A tryptophan on one of the target's helices offered a binder a broad aromatic face, with hydrophobic side chains nearby and a charged stretch beyond them. The target was the pentacotripeptide-repeat region of a PRORP domain-containing protein from Selaginella moellendorffii, and the binder was a nanobody, numbered sequentially along its chain. All structures and outcomes here were computed from models of the interface, not measured.

Target sequence: MPEKNPYSWTLLVYGYAQLGLLERALGVFVAMPEKDLVALTAMMDSYTRNAAFDRAVEIFNEAKLVESPDRACFTSALVACSHWGRVGMGMRVLDSMERDYGLIPGEQHYRCVSDLWARAAERV

Starting nanobody: QVQLQESGGGLVQTGGSLRLSCKASGRTSGILYMAWSRQAPGKQREFVASIRVSTGNAYYSGSVKGRFTVSRDNAKETVYLQMNDLKPEDSAVYYCAAFQRYPLGGVDVYEMYWGRGTQVTVSS

Here is the predicted structure of the unmutated complex.
């Protein structure tokens, strides 16, 4: 069993996510007494790597309810939207980043936006 | 309810410059982003540049960074793409896009619009 301190839980979620072991990462994540943004972001990235983009966005929406998402969390949400091909959703996430959370988008966020526009263009 | 009209395309020699315009008309309130994409014969449409209307912050694809500049005249509802140091690889139909947020029945609605394109041909 992993250590029960917050960093041990987060490290296990992150480790299993990096190994592509989605169900193990999820098992640890569900068991966490308190979820931090690092664990939430790791789960989002794990779901995205496993093409479960809807689940990644659900985690992001949960993060918004219980935490204040940081720039990294928004990056992960935008990556999920881009791979999902959900251009409208991704652009709404970027709008919310500045409007609702006062976070100024950076280069990594605009790189995701360029990917969203490219995907939109492909469908035309 | 937004119409996009591109103009300014034409034939130019390698190393030359062109300025494209895209005028938005109709119900233009709430346009958050405008973007340029392009499509060369036999290729997929690719992202060129985007601009956040409220801030003027712009992002460019790697292939055009340093040579192209996107800007907006808010009073005229027009976005521009200044294309300098043009190369034969820049030959394409250039398309304008807009992403809009507007209220409807007490909720925000998001929509994306595309123009019909303007041809740019760069001769050797």
């Amino acid at each position: 069993m992993p250590e029960k301190n917050p960093y041990s839980w987060t490290l296990l979620v992150y480790g299993y996510a990096q190994l592509g072991l989605l169900e193990r990462a999820l098992g640890v994540f569900v068991a966490m007494p308190e979820k931090d943004l690092v664990a939430l972001t790791a789960m989002m990235d794990s779901y995205t790597r496993n093409a479960a983009f809807d689940r990644a966005v659900e985690i992001f929406n949960e993060a918004k309810l219980v935490e204040s998402p940081d720039r990294a969390c928004f990056t992960s949400a935008l990556v999920a939207c881009s791979h999902w091909g959900r251009v409208g959703m991704g652009m709404r996430v970027l709008d919310s980043m500045e409007r609702d959370y006062g976070l100024i988008p950076g280069e990594q966020h605009y790189r995701c936006v360029s990917d969203l526009w490219a995907r939109a263009a492909e469908r035309v | 309810q937004v119409q996009l009209q591109e103009s300014g395309g034409g034939l130019v020699q390698t190393g030359g410059s062109l300025r494209l315009s895209c005028k938005a008309s109709g119900r233009t309130s709430g346009i958050l982003y405008m973007a340029w994409s392009r499509q060369a014969p036999g290729k997929q449409r690719e992202f060129v540049a985007s601009i956040r209307v409220s801030t003027g912050n712009a992002y460019y694809s790697g292939s055009v960074k340093g040579r192209f500049t996107v800007s907006r005249d808010n009073a005229k509802e027009t976005v521009y793409l200044q294309m300098n140091d043009l190369k034969p690889e820049d030959s394409a139909v250039y398309y304008c896009a807009a992403f809009q947020r507007y209220p409807l029945g007490g909720v925000d609605v998001y929509e994306m619009y595309w123009g019909r394109g303007t041809q740019v041909t760069v001769s050797s």

That tryptophan was the target's W117. Each candidate was built on the best design so far, the parent, and compared with it.

The first candidate was M112F, in CDR3, where the methionine lay against the target's V87, W117 and A120. Predicted affinity stayed about the same, and the mutation was not kept. The phenylalanine retained those contacts and reached the target's M91, so this hydrophobic patch apparently accommodated either side chain.

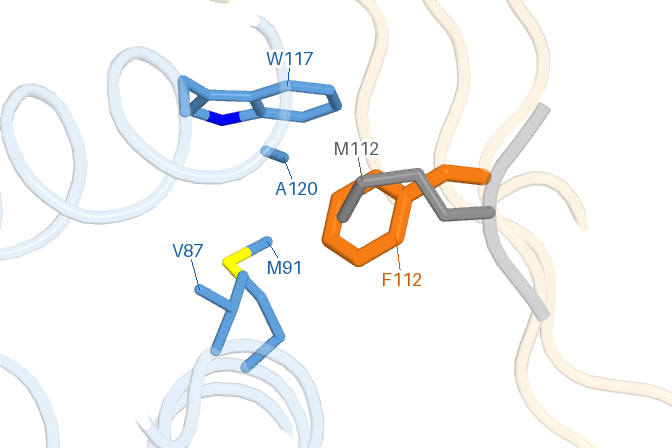
M112F beside the target's V87, M91, W117 and A120, with the old side chain in gray, the new one in orange and target residues in blue. In every panel, a dashed line is a polar contact in that particular model; the description keeps to bonds found in a majority of the models.

N57F replaced a CDR2 asparagine that only grazed the target's Y110. Binding held steady in the model, and the parent stood. The new ring did rest on that tyrosine, but a contact at the edge of the site may have been worth little.

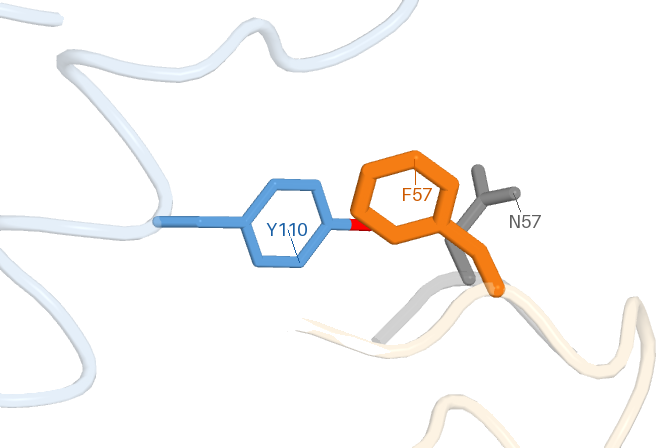
N57F next to the target's Y110.

Y33A+Y110A removed two binder tyrosines. Y33, in CDR1, had leaned on the target's M91 and L94, while the binder's Y110, in CDR3, lay along the target's R92 and hydrogen-bonded to D95. Under this pair the predicted interface became far weaker, and it was discarded. No reliable pose emerged, and this candidate alone could not show which loss mattered.

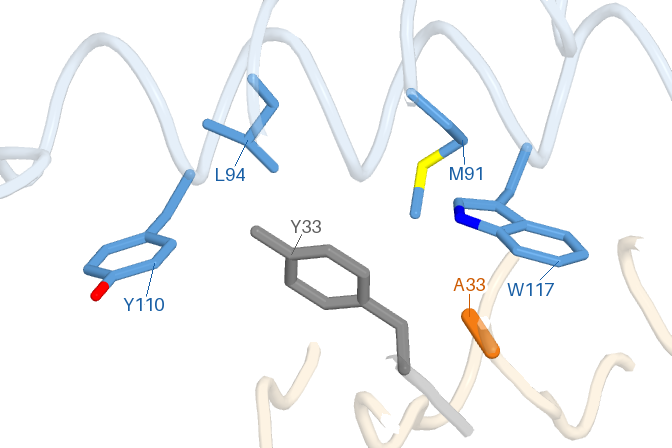
Y33A with the target's M91, L94, Y110 and W117.

Y33V changed only the tyrosine over the target's M91 and L94. Predicted affinity fell sharply, so the tyrosine stayed. The model could not place this nanobody with confidence. Valine is hydrophobic but short, and probably could not cover the surface the ring had covered.

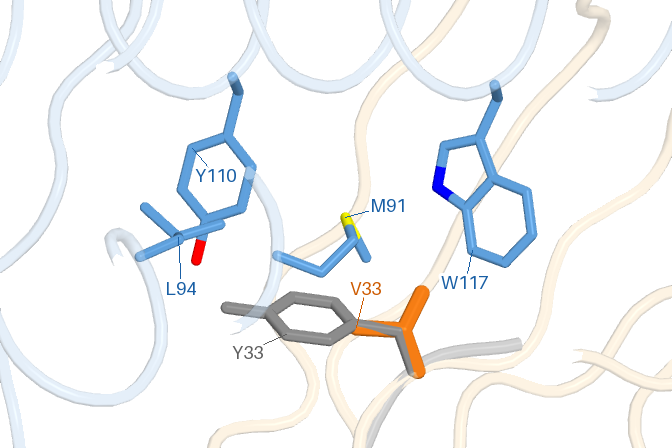
Y33V laid onto the parent's pose, with the target's M91, L94, Y110 and W117.

A35N put an amide in place of a CDR1 alanine that touched the target's W117. Modelled binding barely moved, and the mutation was left behind. The asparagine still met W117, and the binder's Y33 picked up the target's Y110. However, the binder's F47 came off W117 and its Y59 off the target's R111, so gains and losses may have cancelled.

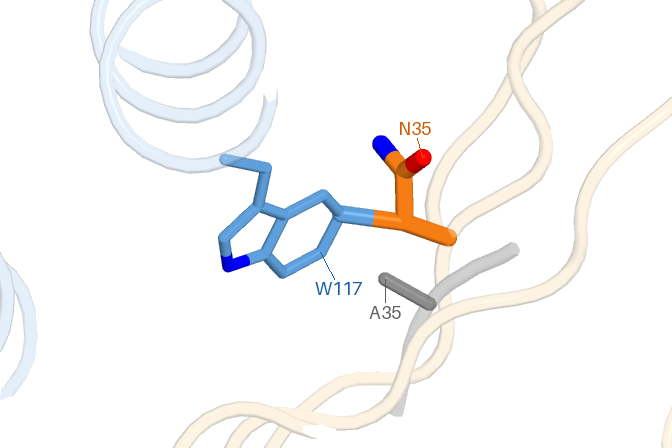
A35N against the target's W117.

Y110D replaced the binder tyrosine that contacted the target's R92 and D95. The computed interface was neither stronger nor weaker, and the parent was retained. The aspartate formed a salt bridge with R92, but the binder's R101 lost its own bridge to D95 and moved close to the like-charged R92. One ion pair seemed to have been traded for another.

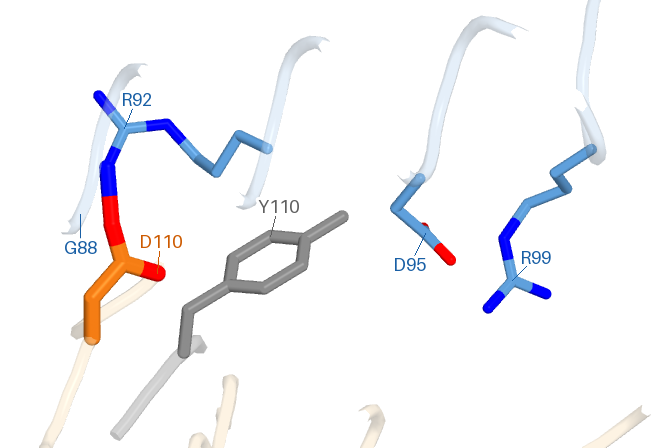
Y110D among the target's G88, R92, D95 and R99.

Y33L put a leucine where the tyrosine met the target's M91 and L94. Predicted affinity was much weaker, and the candidate was dropped. Again there was no trustworthy pose. With alanine, valine and leucine all faring poorly, hydrophobicity alone looked insufficient. The position probably needed the tyrosine's reach, flat ring or hydroxyl.

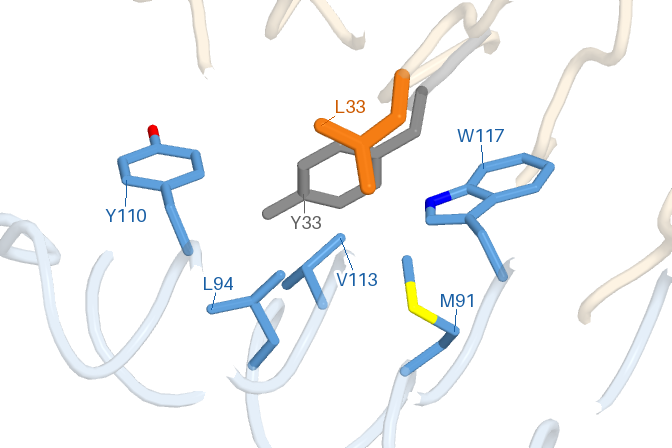
Y33L with the target's M91, L94, Y110, V113 and W117.

L32V shortened a CDR1 leucine that pressed against the target's D95. Binding rose in the model, and this became the parent. The valine only brushed D95. A carboxylate is a poor partner for a bulky hydrocarbon, so trimming it may have left the aspartate freer to meet water or polar groups.

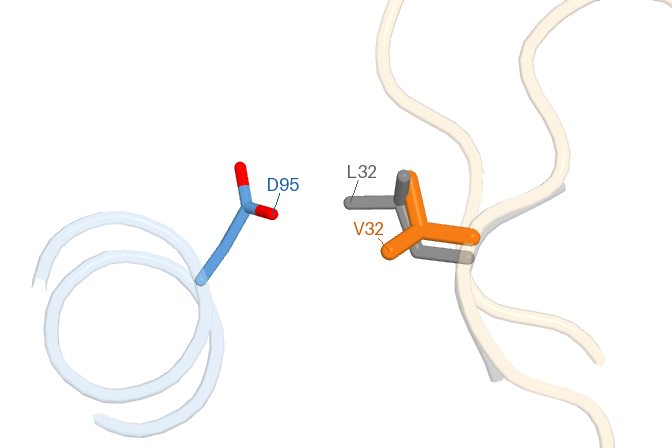
L32V beside the target's D95.

D108T removed a CDR3 aspartate that, in this parent, formed a salt bridge with the target's R99. The predicted interface became far weaker, and the aspartate was kept. Threonine made no lasting contact with the target. The lost charge may have contributed, but so may a change in the loop's shape, and the contacts could not distinguish the two.

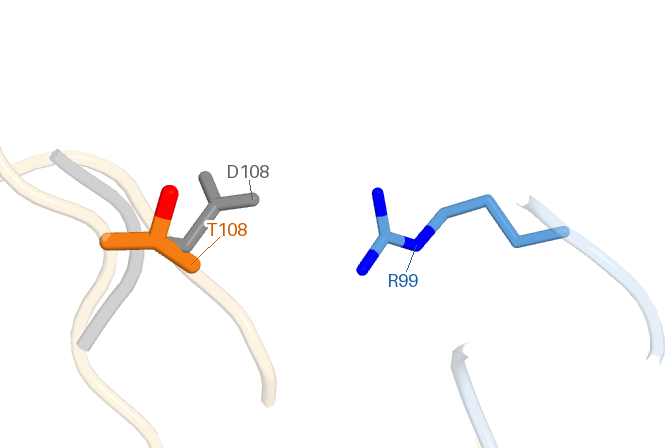
D108T near the target's R99.

Y59W enlarged a CDR2 tyrosine that hydrogen-bonded to the target's E107 and rested on both E107 and Y110. Predicted affinity was essentially unchanged, and the mutation was not adopted. The tryptophan lay on the target's Y110 and V113 but let go of E107, plausibly swapping a polar contact for hydrophobic contact of similar value.

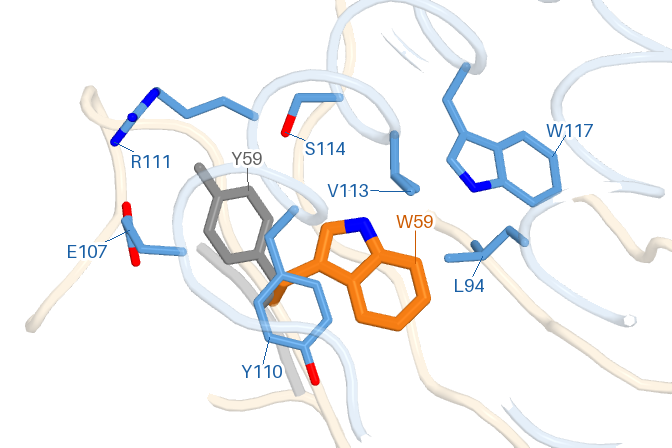
Y59W with the target's E107, Y110, R111, V113 and W117.

S50T+M112F changed a CDR2 serine with no consistent target contact and the CDR3 methionine that sat on the target's V87 and W117. Modelled binding improved, and both mutations were carried forward. T50 just reached W117, while F112 spread across the target's V87, G88, M91 and W117, suggesting a better-filled hydrophobic patch. M112F alone had been neutral on the starting design and S50T was never tested alone, so neither could take sole credit.

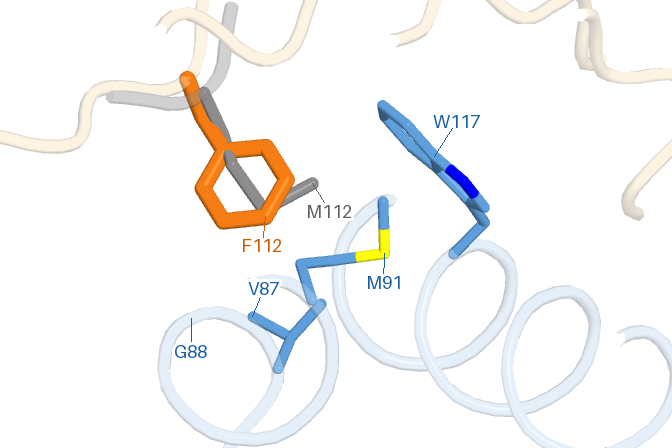
M112F with the target's V87, G88, M91 and W117.

R101Q+F112S altered two CDR3 residues. The arginine had formed a salt bridge with the target's D95 while lying against the like-charged R99, and the phenylalanine had covered the target's V87, G88, M91 and W117. Under this pair the computed interface weakened, so the parent stood. Q101 scarcely reached D95, S112 held no stable contact, and the binder's F99 came away from the target's R92. Either the lost bridge or the uncovered patch could have been responsible.

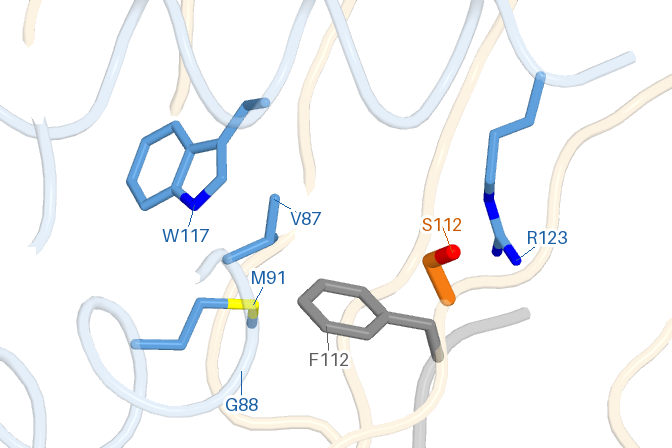
F112S with the target's V87, G88, M91 and W117.

Y110S shrank the binder tyrosine, which in this parent rested on the target's R92. Predicted affinity improved, making this the new parent. The serine hydrogen-bonded to R92, the binder's Y33 reached the target's D95, and T50 gained a hydrogen bond to the target's W117. A small neutral side chain may have let the loops settle without the extra charge that aspartate had brought. Some contacts were lost, including the bridge from the binder's D108 to the target's R99, which suggested that this bridge was not the whole explanation for D108T.

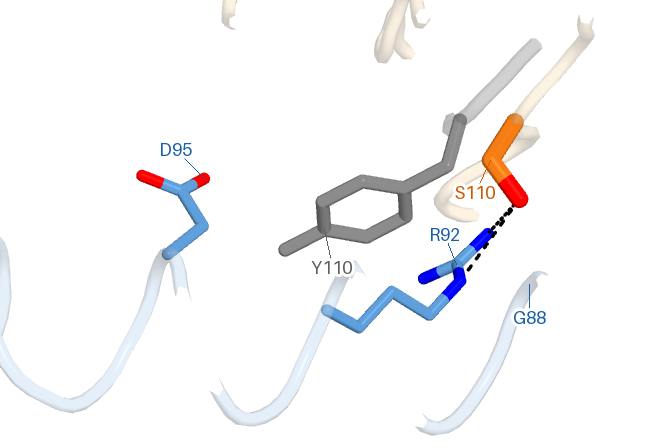
Y110S with the target's G88, R92 and D95.

Y59S+F112S replaced two binder rings. Y59 had hydrogen-bonded to the target's E107 and lain against E107, Y110 and R111, while F112 had covered the target's V87, G88, M91, W117 and A120. Binding dropped in the model, and the pair was set aside. S59 kept only the target's Y110, and S112 only W117, now with a hydrogen bond. The binder's F47 lost its contact with W117, and T50 its hydrogen bond to it. New polar contacts apparently did not repay the lost packing, though the cost could not be divided between the mutations.

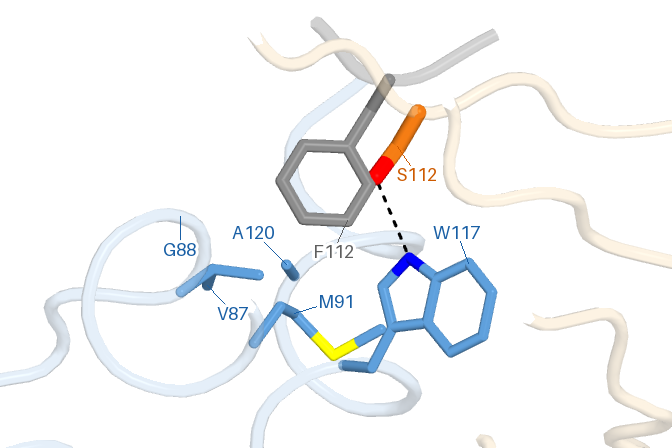
F112S with the target's V87, G88, M91, W117 and A120.

F99L replaced the CDR3 phenylalanine that lay against the target's M91 and W117. The predicted interface became far weaker, and the phenylalanine stayed. No dependable pose was found, but a flat ring probably fitted between the methionine and the indole in a way that branched leucine could not.

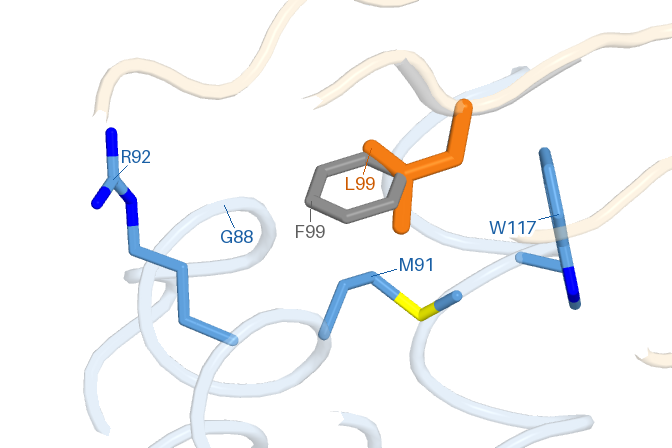
F99L laid onto the parent's pose, with the target's G88, M91, R92 and W117.

The best design overall carried L32V+S50T+Y110S+M112F. It was predicted to bind far better than the starting nanobody, with a confidently modelled interface.

Final nanobody: QVQLQESGGGLVQTGGSLRLSCKASGRTSGIVYMAWSRQAPGKQREFVATIRVSTGNAYYSGSVKGRFTVSRDNAKETVYLQMNDLKPEDSAVYYCAAFQRYPLGGVDVSEFYWGRGTQVTVSS

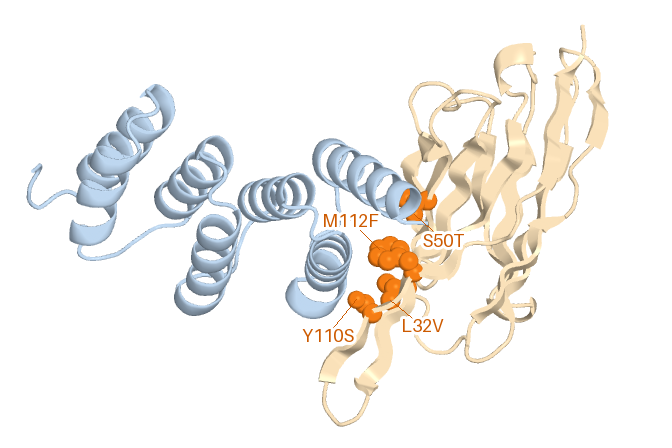
The whole final complex, with the target in pale blue, the binder in pale orange and the side chains that differ from the start as orange spheres.

The predictions favored a binder that enclosed the target's W117 and covered the neighboring V87, M91 and L94. The binder's Y33 and F99 were central, and smaller aliphatic replacements were poorly tolerated at both. A large hydrophobic residue suited position 112, with phenylalanine and T50 as the preferred pairing, while A35, A97 and the framework's F47 and W114 completed the surround of W117. At position 59, tyrosine or tryptophan served on the target's Y110.

Along the target's charged stretch of R92, D95, E98 and R99, the models preferred less bulk, with valine at binder position 32 and serine at 110. The best design also kept R52 paired with the target's D95 and E98, R101 paired with D95, and aspartate at 108. The changes to avoid were stripping the rings from 33 or 99, putting threonine at 108, and combining serine at 112 with the loss of R101 or Y59. Larger rings at 57 or 59 brought no predicted gain.